The target is phosphoribosyl-AMP cyclohydrolase.

Target sequence: MDFSLLKFSQDGLIPCIVQDADSGEVLMMAWMNADTLARTLQCGETVFWSRSRQEVWHKGATSGNTQKLVELRYDCDGDTLLARVRPAGPACHTGARSCFFRAFDAPTGS

Starting antibody Fv: VH: QVQLQQWGAGLLKPSETLSLTCAVYGGSFSIYIESWIRQPPGKGLEWIGEIVDSSIITYNPSLKSRVTMSVDTSKNQFSLKVSSVTAADTAVYFCARIRILGKARAVWGKGTTVTVSS VL: QSVLTQPPSASGTPGQRVSISCSGSSSNIRDNTVWWYQQLPGTAPKLLIFRDDERPSGVPDRFSGSKSGTSASLAISGLRSEDEADYYCAAWDVDTDSRVFGTGTKVTVL

Computed backbone of the complex, before any changes:
């Protein structure tokens, strides 16, 4: 299998970190399987596997908040993907640009 | 300079198996989509199937029972077989390679005319 | 064999703008990316537009794509005699898990 550089879990899943290709901001993380990774490459937008719903999840298909793929990288062990994207809107269901808007220790800055 | 050359028998009798091969020249290893598409005389394009990154194959549901696609990575070739052909399989068959990561490109073979005698 | 509907023909004189519609459904055009192919007489198809409105290198900017709801459109501005060709839209369909082509439009330059 030409995805042989990748190490999927025993459940056939690989995590995918989504990063804004322009700003470098980490937007979200979700899971893919081999099929949804293939769909991502076929359509040019991120397609995930929803673990909770047990179904294919094409990010932004209904809402319009799609994530057009600019570049796809994998980590040194091949067990994590980095999708660099051009987002059409917020990554988070709350409307936030990034899902990572909460912190354990509030920033003390300016 | 990626180039595709395709070949296979162009004249078949009903019930025979169509076998076509597409060779890739000048390419590097990267993620790509390899496709087979056909066009009956005077008609539009019909997608037969595609291979993502030499591993995941998806077929047109209406043809799936008769179609097999494969890859020989050592020869940089991908192939199509269509079993139990009829006159309805008469078409020009094209192979293609599409890369969408980085700078998007699509490269096509010149087509193979396949005629199934009636 | 295709689920995407296009007008069978369109025509214009040199310099005019010609638009080609492509009608589909929520499972393809709305929820997935739309691609356009140009096929000059006697040749293999050529990728003209990908991911709704993006042009590959070497495609002139007088070709443009757009999408709204379950419909997509290809526009050719500044029509030239060399644009006389067949044009096909295409999209992934999530219900059938397959790529579908439009019925094709023959553009004639008068």
């Amino acid at each position: 299998m030409d995805f042989s550089l990748l190490k999927f879990s025993q459940d056939g899943l690989i995590p995918c970190i989504v990063q804004d290709a322009d700003s470098g901001e980490v937007l979200m993380m979700a899971w893919m399987n081999a099929d949804t990774l293939a769909r991502t490459l076929q359509c040019g937008e991120t397609v995930f596997w929803s673990r909770s719903r047990q179904e294919v999840w094409h990010k932004g298909a209904t809402s319009g908040n799609t994530q057009k793929l600019v570049e796809l990288r994998y980590d040194c062990d091949g067990d994590t993907l980095l999708a660099r994207v051009r987002p059409a809107g917020p990554a988070c269901h709350t409307g936030a640009r990034s899902c990572f808007f909460r912190a354990f220790d509030a920033p003390t800055g300016s | 300079q990626v180039q595709l050359q395709q070949w296979g028998a162009g004249l078949l009798k009903p019930s025979e198996t169509l076998s076509l091969t597409c060779a890739v020249y000048g390419g590097s290893f990267s993620i790509y989509i390899e496709s087979w598409i056909r066009q009956p005389p005077g008609k539009g394009l019909e997608w037969i199937g595609e291979i993502v990154d030499s591993s995941i194959i998806t077929y047109n549901p209406s043809l799936k029972s008769r179609v097999t696609m494969s890859v020989d990575t050592s020869k940089n070739q991908f192939s199509l077989k269509v079993s139990s052909v009829t006159a309805a399989d008469t078409a020009v068959y094209f192979c293609a390679r599409i890369r969408i990561l980085g700078k998007a490109r699509a490269v096509w073979g010149k087509g193979t005319t396949v005629t199934v005698s009636s | 064999q295709s689920v995407l509907t296009q007008p069978p023909s369109a025509s214009g004189t040199p310099g005019q703008r010609v638009s080609i519609s492509c009608s589909g459904s929520s499972s393809n055009i709305r929820d997935n990316t739309v691609w356009w192919y140009q096929q000059l007489p006697g040749t293999a198809p050529k990728l003209l537009i990908f991911r709704d409105d993006e042009r590959p290198s070497g495609v002139p900017d007088r070709f443009s794509g757009s999408k709204s709801g379950t419909s997509a459109s290809l526009a050719i501005s500044g029509l030239r005699s060399e644009d006389e060709a067949d044009y096909y839209c295409a999209a992934w369909d999530v219900d059938t898990d397959s790529r579908v082509f439009g019925t094709g439009t023959k553009v004639t330059v008068l």

All structures and binding changes described here are computed predictions, not laboratory measurements.

The first mutant carries L:W92T, replacing a tryptophan that rests against the target's Q42. (H: and L: mark the antibody's heavy and light chains, each numbered sequentially; target residues have no prefix.) It scores far below the starting design, which remains the incumbent. No reliable bound structure emerges. Threonine is probably too small to stand in for the broad indole ring.

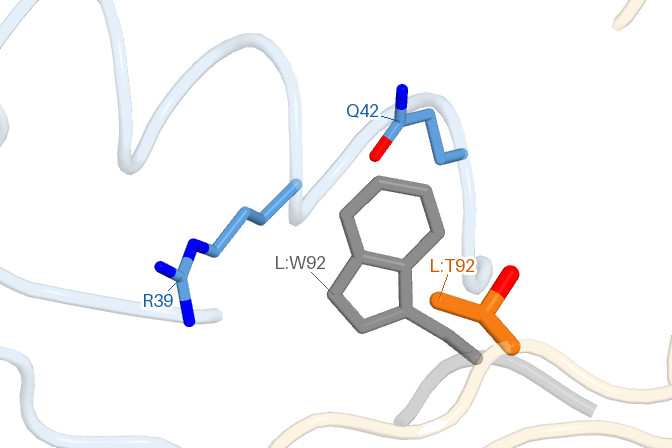
L:W92T near R39 and Q42, with the old side chain in gray, the new one in orange and target residues in blue. Throughout, dashed lines are the polar contacts of just the one model drawn; the description keeps to bonds found in a majority of the models.

L:R99Y changes an arginine in the same loop, CDR-L3, that only grazes Q42. The result falls far below the incumbent, and the antibody's placement becomes uncertain. The arginine's charge or flexible reach may matter more than its light contact suggests.

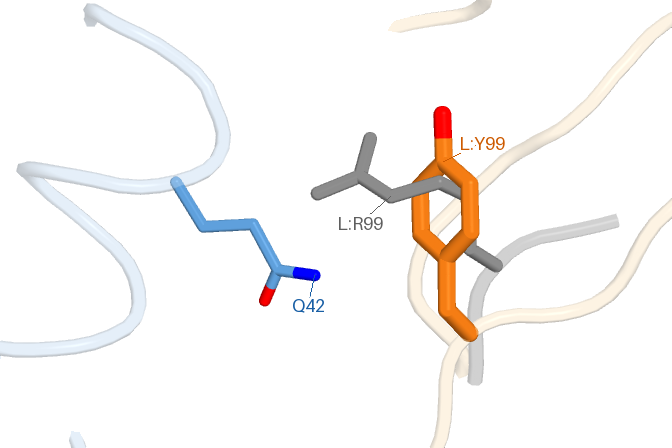
L:R99Y beside the target's Q42.

L:W92N exchanges the tryptophan lying against Q42 for a small amide. This scores far below the incumbent, with no dependable binding geometry. Since neither threonine nor asparagine can substitute, the position seems to need a large packing surface.

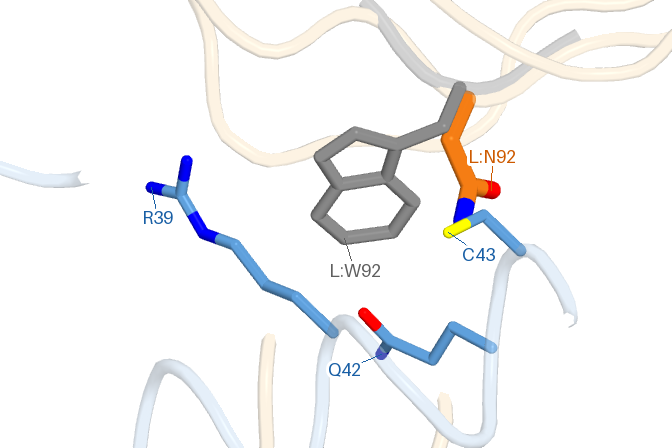
L:W92N laid onto the incumbent's pose, with R39, Q42 and C43.

In CDR-H1, H:I33Y replaces an isoleucine that also presses on Q42. The mutant lands far below the incumbent and cannot be placed with confidence. A tyrosine ring may simply overcrowd the space around the glutamine.

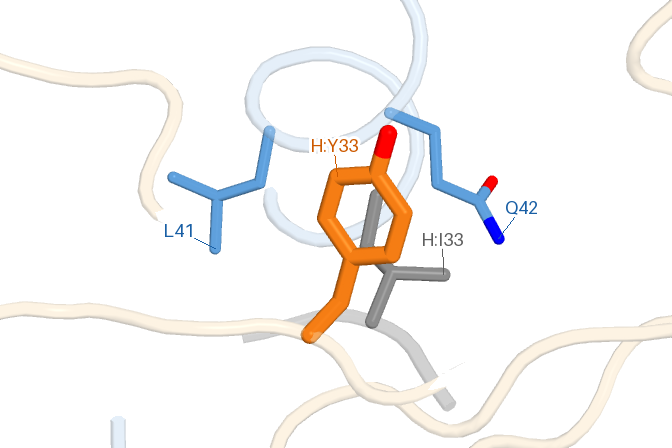
H:I33Y next to L41 and Q42.

H:I100F puts an aromatic ring where a CDR-H3 isoleucine meets L41. It scores below the incumbent, and its binding mode is unclear. Both side chains are hydrophobic, so size or shape is the likelier problem.

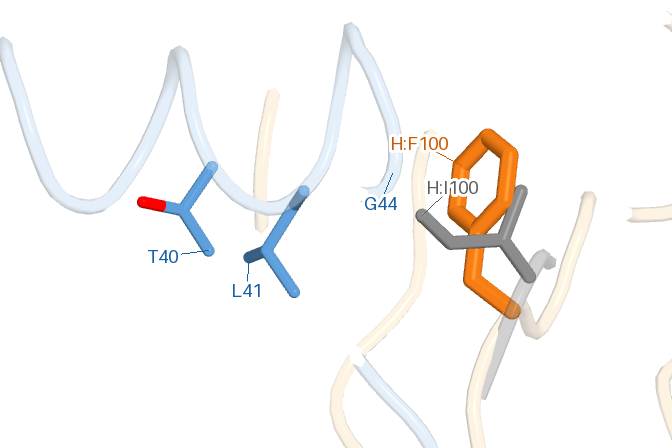
H:I100F with T40, L41 and G44.

H:D53K reverses the charge of a CDR-H2 aspartate that brushes D2 and F3. It scores about level with the incumbent and is not kept. The lysine only skims D2. Elsewhere, gains such as H:L101 against L72 may offset losses such as H:I56 against F3.

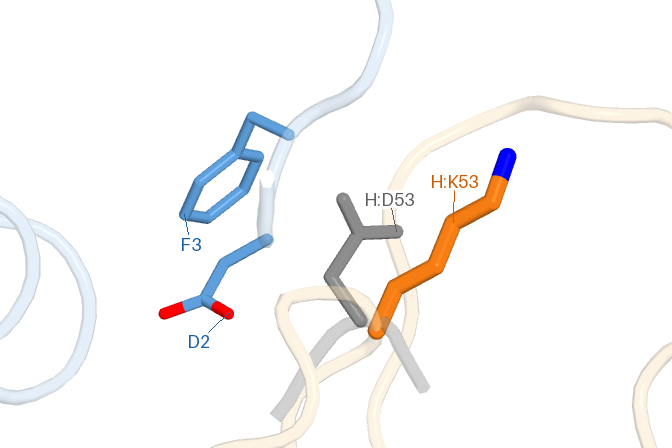
H:D53K near D2 and F3.

H:V52E introduces an acid in place of a valine nestled against A38, L41 and Q42 on a target helix. This mutant ends up far below the incumbent, without a trustworthy pose. Burying a longer, charged side chain on that largely nonpolar patch is probably costly.

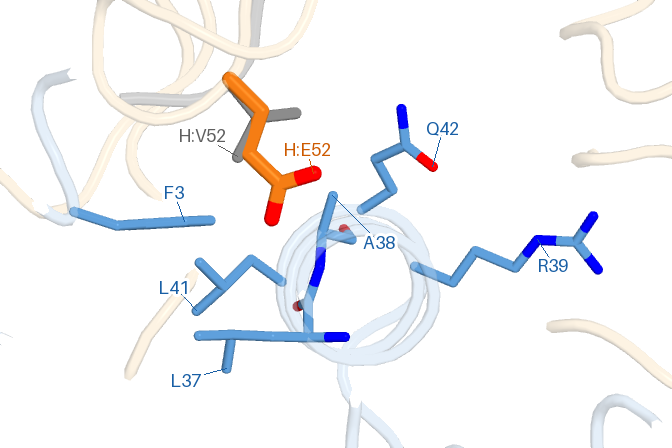
H:V52E laid onto the incumbent's pose, with target residues including A38, L41 and Q42.

L:R51E replaces a CDR-L2 arginine that hydrogen-bonds to the backbones of G44 and L69, leans on G44 and K68, and sits near the similarly charged R86. The mutant scores roughly even with the incumbent, so arginine stays. The glutamate lies against K68 and bonds to it through its own backbone. That bond and relief from R86 repulsion may compensate for the arginine's lost contacts.

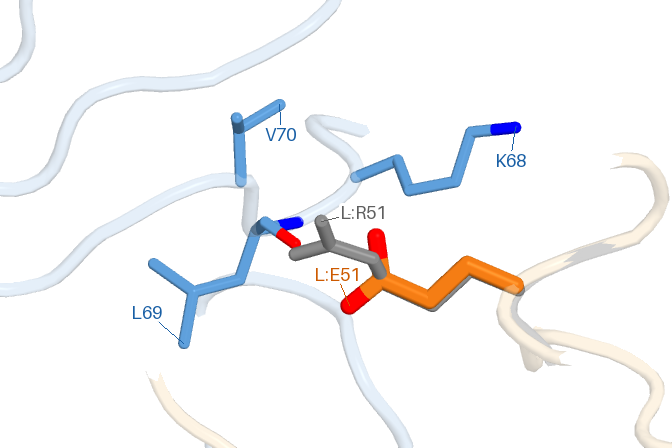
L:R51E with K68, L69 and V70, the old binder laid onto the new pose.

In CDR-L1, L:N32R lengthens an asparagine that lightly touches C43 and H58. It scores far below the incumbent, and no convincing complex is predicted. There may be too little room here for arginine.

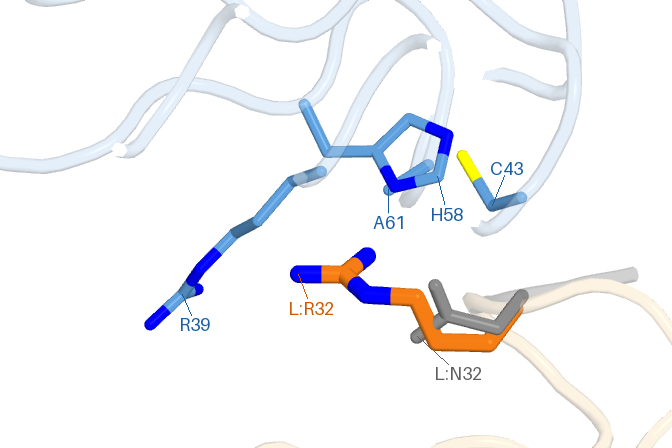
L:N32R laid onto the incumbent's pose, among R39, C43, H58 and A61.

L:R99L swaps the arginine at the edge of Q42 for leucine. The mutant comes in far below the incumbent, with its position on the target unresolved. Taken with the tyrosine result, this suggests that uncharged bulk cannot do the job of arginine's long, polar side chain.

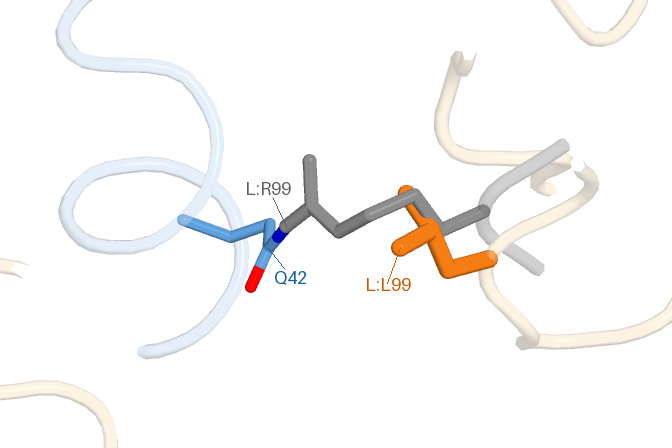
L:R99L beside Q42.

L:D31S replaces a CDR-L1 aspartate that contacts A61 and hydrogen-bonds to H58 through its own backbone. It scores above the incumbent and takes its place. The serine makes only glancing contact with E45, H58, A61 and T66. Among other shifts, L:N32 settles against C43, H:L101 reaches L72 and H:D53 bonds to the F3 backbone, while L:T33 leaves E45. Removing a negative charge near E45 plausibly helps the loop sit more comfortably.

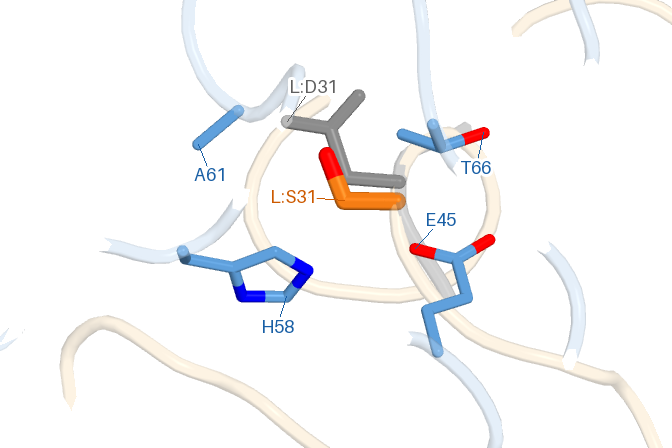
L:D31S with E45, H58, A61 and T66, the old binder laid onto the new pose.

On that background, H:R99Y changes a CDR-H3 arginine with no consistent target contact. The mutant scores above the incumbent, so this replacement is carried forward too. Tyrosine makes no lasting contact either, and H:L101 loses a contact with L41, so the interface does not explain the gain. An effect on loop shape is one possibility.

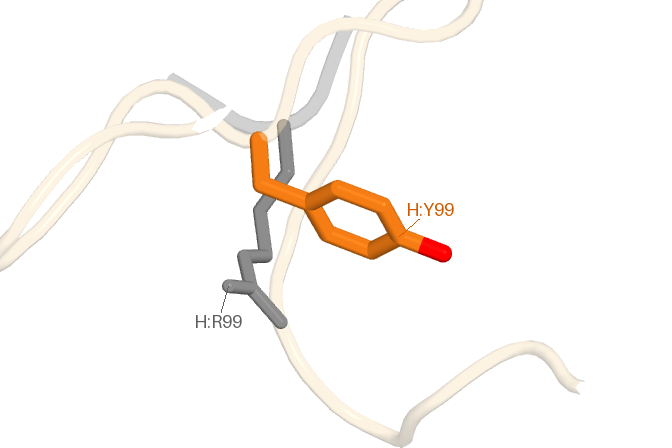
H:R99Y, with no target residue close enough to draw.

L:N32M substitutes methionine for the asparagine now resting on C43. It drops far below the incumbent and yields no reliable pose. Methionine shares arginine's length more than its chemistry, which points to crowding as the difficulty for both.

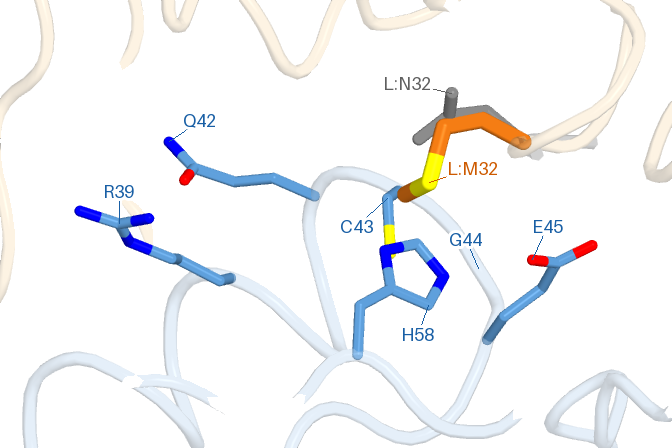
L:N32M laid onto the incumbent's pose, with target residues including C43, E45 and H58.

L:S31E replaces the serine, whose backbone bonds to H58 in the current design. This scores far below the incumbent. The glutamate touches A61, but the H58 bond disappears, as does one from L:R30 to the A61 backbone. Serine outperforms both acids here, consistent with repulsion from E45.

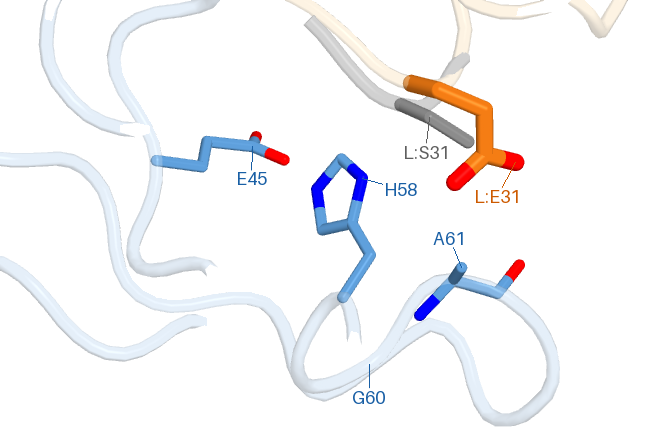
L:S31E near E45, H58, G60 and A61.

H:D53R changes the aspartate that now lies against F3 and bonds to its backbone. The mutant scores below the incumbent. Arginine spreads across M1, D2 and F3 and bonds to the M1 backbone, while H:E50 loses its hydrogen bond to Q42. Lysine was tolerated in the starting design, so positive charge alone is an unlikely cause; the new contacts may draw the loop away from Q42.

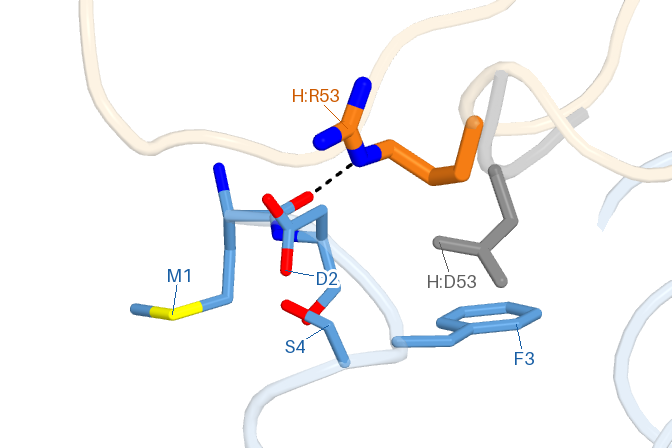
H:D53R with M1, D2, F3 and S4.

H:Y32T trims a CDR-H1 tyrosine that just reaches M1. It scores on a par with the incumbent and is not retained. Threonine has no persistent target contact, suggesting that the ring contributes little to predicted binding.

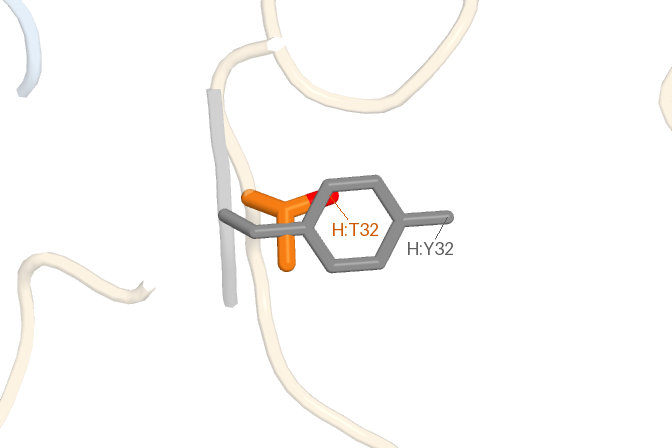
H:Y32T, with no target residue near enough to show.

L:D52E adds a methylene to the CDR-L2 aspartate that forms a salt bridge with K68. The result is below the incumbent. The bridge survives, but the glutamate sits close to E45, and contacts with F3, C43 and A61 are lost elsewhere. The extra reach probably brings repulsion and nudges the interface out of alignment.

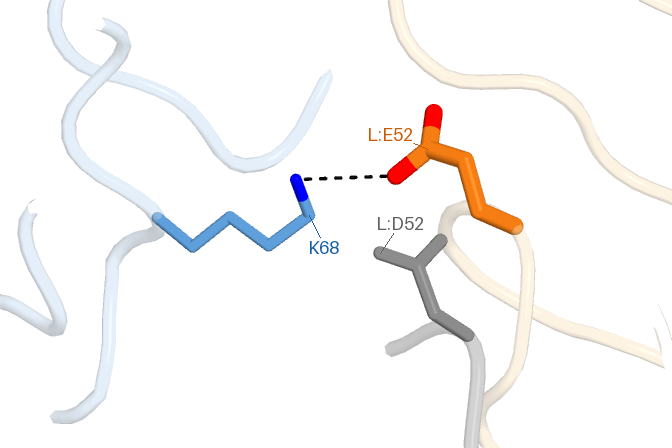
L:D52E beside K68.

L:N32S shortens the asparagine that sits against C43. It scores far above the incumbent and replaces it. Serine keeps the same C43 contact, so contacts alone do not account for the jump. Given the arginine and methionine results, a smaller residue likely fits a tight space better.

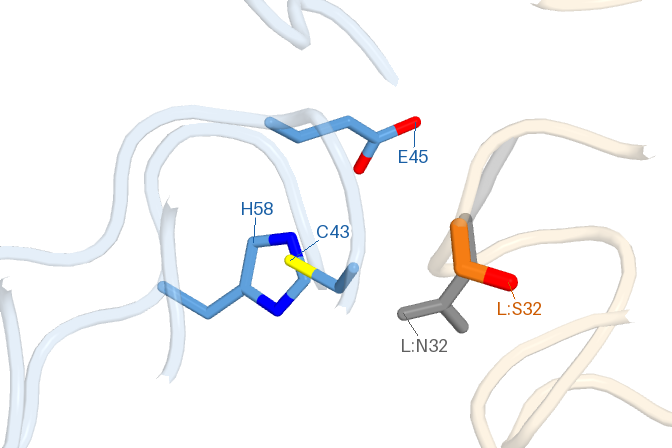
L:N32S with C43, E45 and H58.

The best design of the series combines L:D31S, H:R99Y and L:N32S. It scores far above the start, and its interface is predicted with confidence.

Final sequence: VH: QVQLQQWGAGLLKPSETLSLTCAVYGGSFSIYIESWIRQPPGKGLEWIGEIVDSSIITYNPSLKSRVTMSVDTSKNQFSLKVSSVTAADTAVYFCARIYILGKARAVWGKGTTVTVSS VL: QSVLTQPPSASGTPGQRVSISCSGSSSNIRSSTVWWYQQLPGTAPKLLIFRDDERPSGVPDRFSGSKSGTSASLAISGLRSEDEADYYCAAWDVDTDSRVFGTGTKVTVL

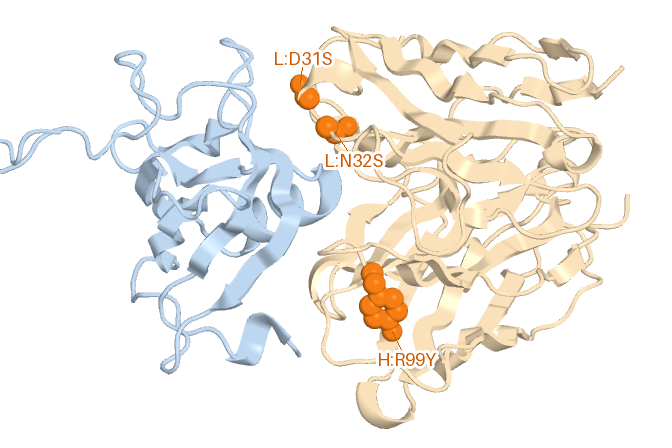
The final complex, with the target in pale blue, the binder in pale orange and side chains that differ from the start as orange spheres.

The predictions favor a binder that closely fits the target helix running through A38, L41, Q42 and C43. Aliphatic side chains at H:I31, H:I33, H:V52 and H:I100 cover this surface alongside the broad ring of L:W92. H:E50 and H:T58 hydrogen-bond to Q42, and L:R99 bonds to its backbone. On the neighboring strand, H:L101 supplies hydrophobic contact with L69 and L72. Acids complete the interface, pairing L:D52 with K68, L:E54 with R86 and L:D97 with R39.

In CDR-L1, the predictions prefer small, neutral residues, L:S31 and L:S32, near C43, E45 and H58. They also prefer tyrosine to arginine at H:99, although it has no steady target contact. They disfavor acids at L:31 or H:52, long side chains at L:32, aromatic rings at H:33 or H:100, arginine at H:53, a longer acid at L:52, and giving up either L:W92 or L:R99.